Mutating a nanobody against a DUF465 domain-containing protein

The target was a DUF465 domain-containing protein from Acidobacteriota.

Target sequence: MPESANGPDSGFRPLDKHAMDMSTADPVRDELLRTSQQFRDLVNQHAEHEKRLSELQHLSFPSDEEQNEETVLKRQKLAIKDEIYAMMHHAQAGH

Starting nanobody sequence: DVQLVESGGGLVQPGGSLRLSCAASESISSVNLMAWYRQGPGEQRELVAVINRTGIPNYADSVKGRFTISRDNAKNMVYLLMSNLRPEDTAVYYCNRLRGKPWGQGTQVTVSS

Modelled complex:
């Protein structure tokens, strides 16, 4: 299990659009924050990437490495958001 | 302070496979993004792949579908499985945190027909 190269393997799927979001007022989100370390890690990673992206996007003359970092963080932020929504959707459907 | 030791490189024919390993001297479990970079002869170092704490990867377009990054936080290891290797993959490969310094010695991969 810890050596899986693919992470959440065949489970990564595009999500249908939902009213669910990452806001702090969502009861499903609040329950997952209390009960799932994986969910807490994803939310924290998303917030960390968002903060760093804000810093990078305020640079007047970003270096090649800073531009590359920005591209990586944008892709990571999107993938994390998709995983967060997948967990929230699953939790909603199971109740 | 943190030492990163890359290994697993070598000489391989085109189409071949190699698995690179990166051993960290301290815990990487709190490090959000671990990465593999490479530097070919006369080229700038380029990002090849990244992986976050929960195992979500991203890849450079040139290696997508051929390379797989993984990490084992309990063993303080990061891996790069390279398949279907091409001569243009010839480079010294380095492991680090994203934005990390200093660099290790790297491990040489040579893909030669």
């Amino acid at each position: 299990m810890p050596e899986s190269a693919n992470g959440p393997d065949s489970g990564f799927r595009p999500l249908d659009k939902h009213a669910m979001d990452m806001s702090t007022a969502d009861p499903v989100r609040d329950e997952l924050l209390r009960t799932s370390q994986q969910f807490r890690d994803l939310v924290n990673q998303h917030a960390e990437h968002e903060k760093r992206l804000s810093e990078l996007q305020h640079l007047s003359f970003p270096s090649d490495e800073e531009q590359n970092e920005e591209t990586v963080l944008k892709r990571q932020k999107l993938a994390i958001k998709d995983e967060i929504y997948a967990m929230m959707h699953h939790a909603q459907a199971g109740h | 302070d943190v030492q990163l030791v890359e290994s697993g490189g070598g000489l391989v024919q085109p189409g071949g496979s190699l698995r690179l390993s990166c051993a960290a001297s301290e815990s990487i479990s709190s490090v959000n993004l671990m990465a593999w970079y490479r530097q070919g002869p006369g080229e700038q170092r380029e990002l090849v792949a990244v992986i976050n704490r929960t195992g979500i990867p991203n890849y450079a377009d040139s290696v997508k579908g051929r390379f797989t990054i993984s990490r084992d936080n309990a063993k303080n290891m990061v891996y790069l499985l390279m398949s279907n290797l091409r001569p243009e993959d010839t480079a010294v490969y380095y492991c680090n945190r994203l934005r990390g310094k200093p660099w290790g010695q790297g491990t040489q991969v040579t893909v030669s027909s």

All structures and binding effects described here came from computation, not measurement.

The first step was T54N, in the binder's CDR2 (numbering runs sequentially along each chain). The threonine only grazed target D41, L42 and Q45. The change was predicted to be strongly stabilizing for binding, and it became the best design so far. The asparagine rested against L42 and hydrogen-bonded to Q45, probably because its amide reached farther than the threonine hydroxyl.

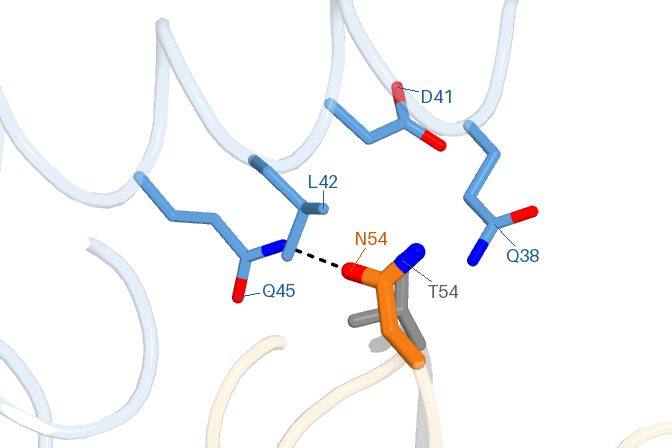
T54N is shown near target Q38, D41, L42 and Q45, with the old side chain gray, the new one orange and target residues blue. Dashes in these pictures mark polar contacts in a single prediction; only those that persist from model to model count as bonds in the text.

Next came N52T, also in CDR2, at an asparagine that hydrogen-bonded to target Q45. The mutant was expected to bind far less avidly than the best design so far and was dropped. It could not be placed reliably on the target. Threonine is shorter and branches next to the backbone, so it may have lacked the reach or shape for this site.

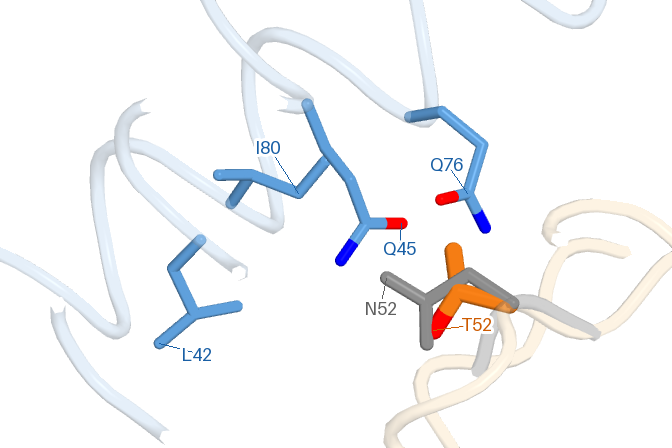
N52T is laid onto the earlier design's pose, beside target L42, Q45, Q76 and I80.

L33V shortened a CDR1 leucine that lay against target H49 and Q76. For this mutation, predicted binding was much lower, and leucine stayed. No dependable bound arrangement emerged. Both side chains are hydrophobic, which suggests that leucine's length and shape mattered.

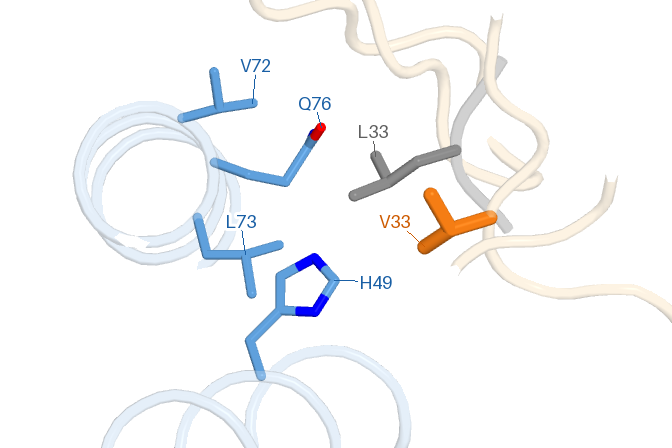
L33V is shown with target H49, V72, L73 and Q76.

N58A removed a CDR2 amide that contacted target R75 and Q76 and made hydrogen bonds to Q76, including its backbone. The calculations suggested better binding, and N58A joined T54N in the best design so far. Alanine nestled against target V72, R75 and Q76. Binder L47 gained contact with target E69, and binder I56 with target A79, while binder N32 lost a hydrogen bond to target E48 and binder L33 lost touch with Q76. A small nonpolar group may have let the surfaces settle together well enough to outweigh the lost bonds.

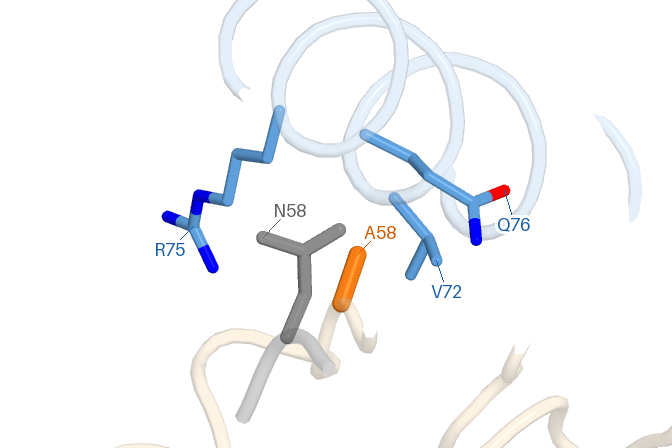
N58A is shown with target V72, R75 and Q76.

I56Y put an aromatic ring in CDR2, where isoleucine touched target A79, I80 and E83 and made a backbone hydrogen bond to Q76. The computed verdict was strongly destabilizing for binding, so isoleucine remained. Tyrosine kept the backbone bond and the E83 contact but lost A79 and I80. That nonpolar patch of helix seemed to suit a compact aliphatic side chain better than a long, flat one.

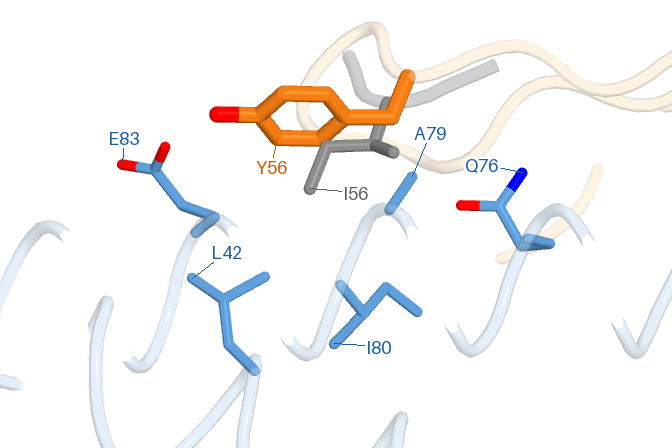
I56Y is shown with target L42, Q76, A79, I80 and E83.

Y59F took the hydroxyl off a CDR2 tyrosine whose backbone hydrogen-bonded to target R75. The mutant was expected to bind about as well as the best design so far and was not adopted. The bond persisted, as might be expected of a main-chain contact that did not use the hydroxyl.

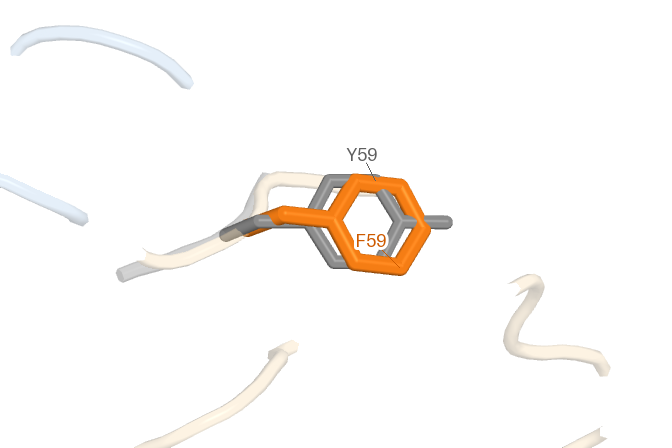
Y59F is shown with no target residue near enough to draw.

N52L replaced the binder asparagine that both touched and hydrogen-bonded to target Q45. Predicted binding held roughly steady, and asparagine stayed. Leucine contacted target Q45 and I80, and binder L33 also reached Q45. Binder N32, V50 and N54 lost their packing against target Q45, V72 and L42, respectively. New nonpolar contact may have offset these losses and the missing hydrogen bond. Leucine branches at the same carbon as asparagine, unlike threonine, so shape seemed more important here than polarity.

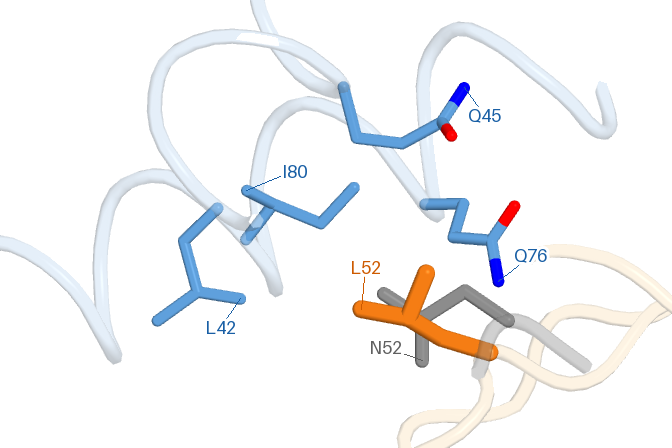
N52L is shown with target L42, Q45, Q76 and I80.

R99G removed a CDR3 side chain that leaned on target E69 and formed a salt bridge with it, but also lay against the like-charged target R52. Modelling suggested much poorer binding, and arginine was retained. Glycine made no lasting target contact, and binder A58 lost target V72, although binder N32 regained its bond to target E48. The salt bridge and packing were apparently worth more than any relief from charge repulsion, and glycine may also have loosened the loop.

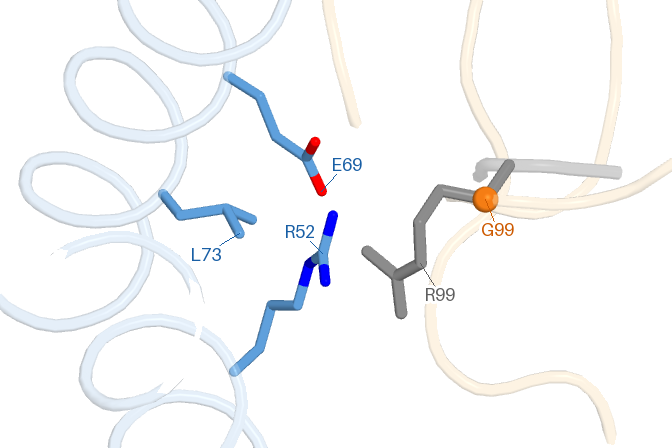
R99G is shown with target R52, E69 and L73.

N54T restored the starting residue where the binder's asparagine touched target L42 and hydrogen-bonded to Q45. The reversal was predicted to destabilize binding and was not kept. Threonine only brushed L42, supporting the idea that the amide's reach explained the first step.

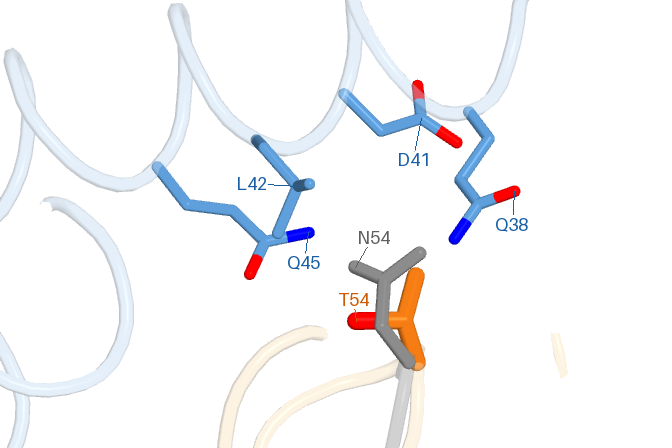
N54T is shown with target Q38, D41, L42 and Q45.

R53S+A58G changed two CDR2 residues, an arginine salt-bridged to target D41 and the alanine seated against target V72, R75 and Q76. The double mutant was expected to bind less avidly than the best design so far and was set aside. Serine hydrogen-bonded to target Q45, glycine merely skimmed V72 and Q76, and binder Y59 lost its backbone bond to R75. Losing the salt bridge, the methyl group or both could have been responsible.

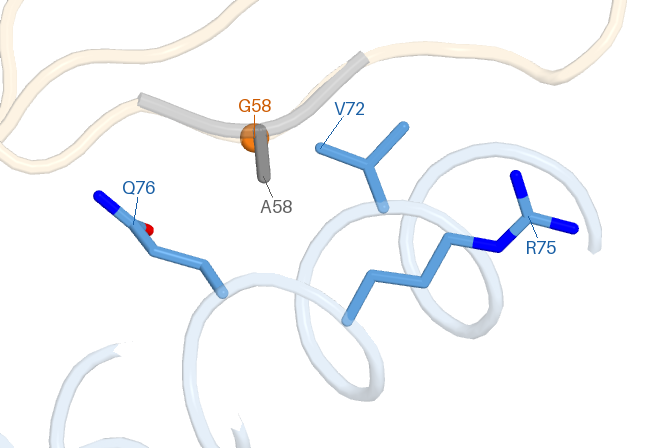
The A58G part of the pair is shown with target V72, R75 and Q76.

N54T+G100E combined two binder mutations, one at the asparagine contacting target L42 and Q45, the other at a CDR3 glycine with no stable target contact. For this pair, computed binding was lower, and neither was carried forward. Threonine again scarcely reached L42, and glutamate found no lasting partner. The result resembled N54T alone, so there was no clear sign that the added charge mattered.

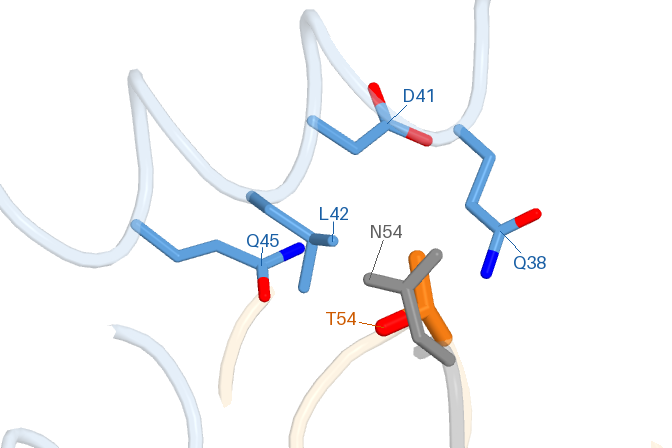
The N54T part of the pair is shown with target Q38, D41, L42 and Q45.

A58Q placed a longer, polar side chain where the binder's alanine met target V72, R75 and Q76. The calculations pointed to much poorer binding, and alanine stayed. Glutamine touched V72 and R75 but not Q76. Binder L47 lost its contacts with target N68 and E69, binder N32 traded packing on target Q45 for a bond to E48, and binder L33 and N52 picked up Q76. The extra bulk probably forced a less favorable seating.

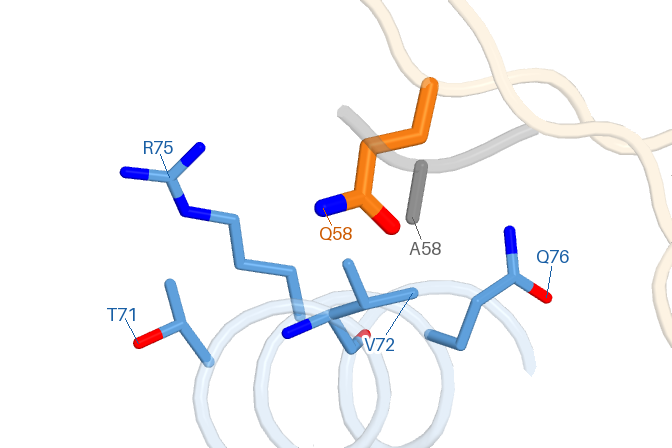
A58Q is shown with target T71, V72, R75 and Q76.

A58Y tried an aromatic ring in place of the same alanine, facing target V72, R75 and Q76. The predicted effect on binding was strongly destabilizing, and the mutation was discarded. There was no trustworthy model of the complex to inspect, but crowding would fit alanine's advantage over both asparagine and glutamine.

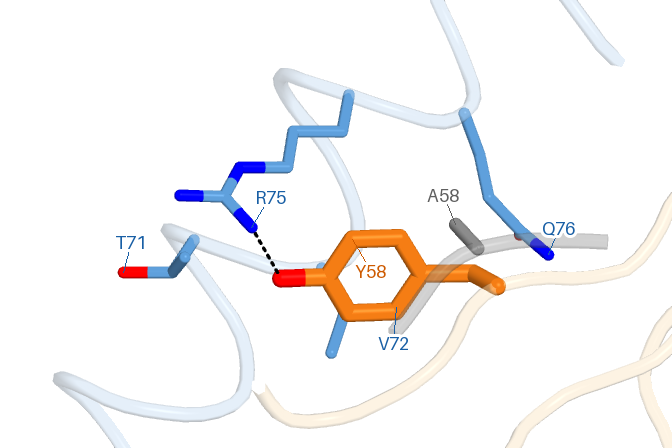
A58Y is shown with target T71, V72, R75 and Q76.

R99I substituted a hydrophobic residue for the CDR3 arginine that touched target R52 and paired with target E69. This mutant was expected to bind far less avidly than the best design so far, so arginine remained. Its position on the target was uncertain. Together with R99G, it suggested that the site called for a long, positively charged side chain.

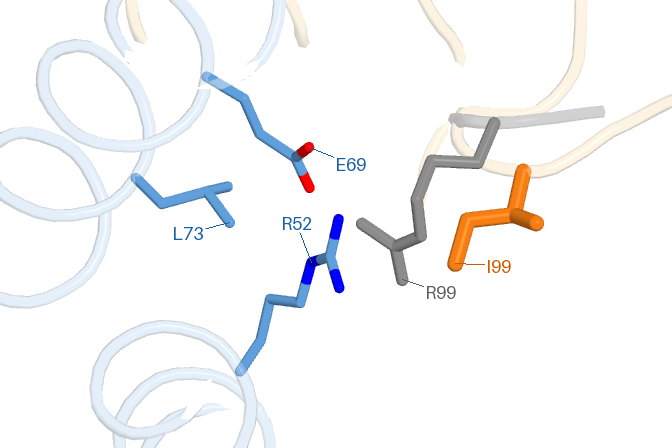
R99I is laid onto the earlier design's pose, beside target R52, E69 and L73.

N32Q+R53K lengthened a CDR1 amide that touched and hydrogen-bonded to target Q45, and exchanged the CDR2 arginine salt-bridged to target D41 for lysine. Predicted binding was higher, and both mutations entered the best design so far. Glutamine kept both interactions with Q45, whereas lysine had no persistent target contact. Binder framework residue Y37 gained packing and a hydrogen bond with target N68, binder L33 moved from target H49 to Q76, and binder L47 lost target N68 and E69. A small reseating may have helped, but the contacts did not clearly explain the gain, and neither mutation was tested alone.

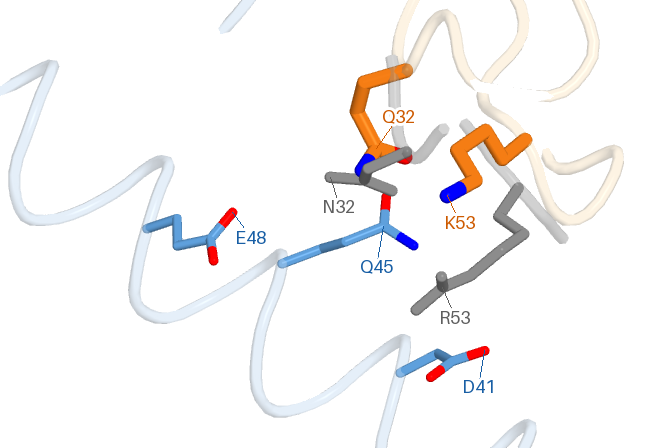
N32Q+R53K is shown with target D41, Q45 and E48.

P57Q replaced a CDR2 proline in only glancing contact with target Q76 and A79. Modelling suggested much poorer binding, and proline was kept. The binder shifted on the target, leaving glutamine just brushing target F61. Binder L33 lost Q76, and binder Y37 lost both interactions with target N68. Proline restricts the backbone, so it may have held the loop in shape for its neighbors.

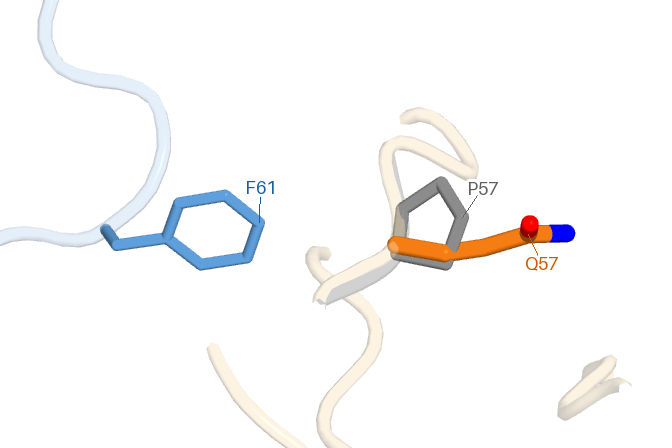
P57Q is shown near target F61, with the old binder laid onto the new pose.

The best design overall carried N32Q+R53K+T54N+N58A. It was predicted to bind far better than the starting nanobody, and its interface was modelled with confidence.

Final sequence: DVQLVESGGGLVQPGGSLRLSCAASESISSVQLMAWYRQGPGEQRELVAVINKNGIPAYADSVKGRFTISRDNAKNMVYLLMSNLRPEDTAVYYCNRLRGKPWGQGTQVTVSS

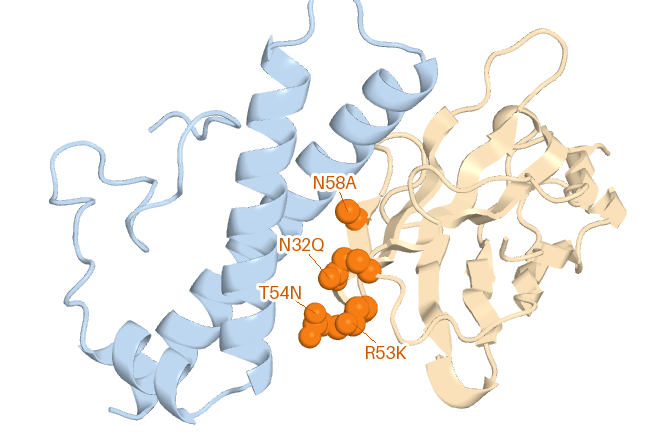
The whole final complex is shown with the target pale blue, the binder pale orange and side chains that differ from the start as orange spheres.

The predictions favored a binder that met this target's helices with amides around target Q45 and closely fitted nonpolar groups along the stretch from V72 to E83. Binder Q32, N52 and N54 all hydrogen-bonded to Q45, with asparagine preferred over threonine at 54 and leucine tolerated at 52. The favored nonpolar residues were leucine at binder position 33, isoleucine at 56 and the small alanine at 58. Arginine at 99 supplied a positive charge for target E69, and proline at 57 probably supported the loop. The final model also had binder Y37 against target N68, binder L47, V50 and L98 around target V72, and binder D61 salt-bridged to target R75, though none of these was varied.

The changes to avoid, by these predictions, were short, branched replacements at binder positions 33, 52 and 54, tyrosine at 56, added bulk at 58, and loss of P57 or R99. Fit appeared to matter more than keeping every polar bond, since the best design did without the original hydrogen bonds at binder position 58 and the salt bridge to target D41.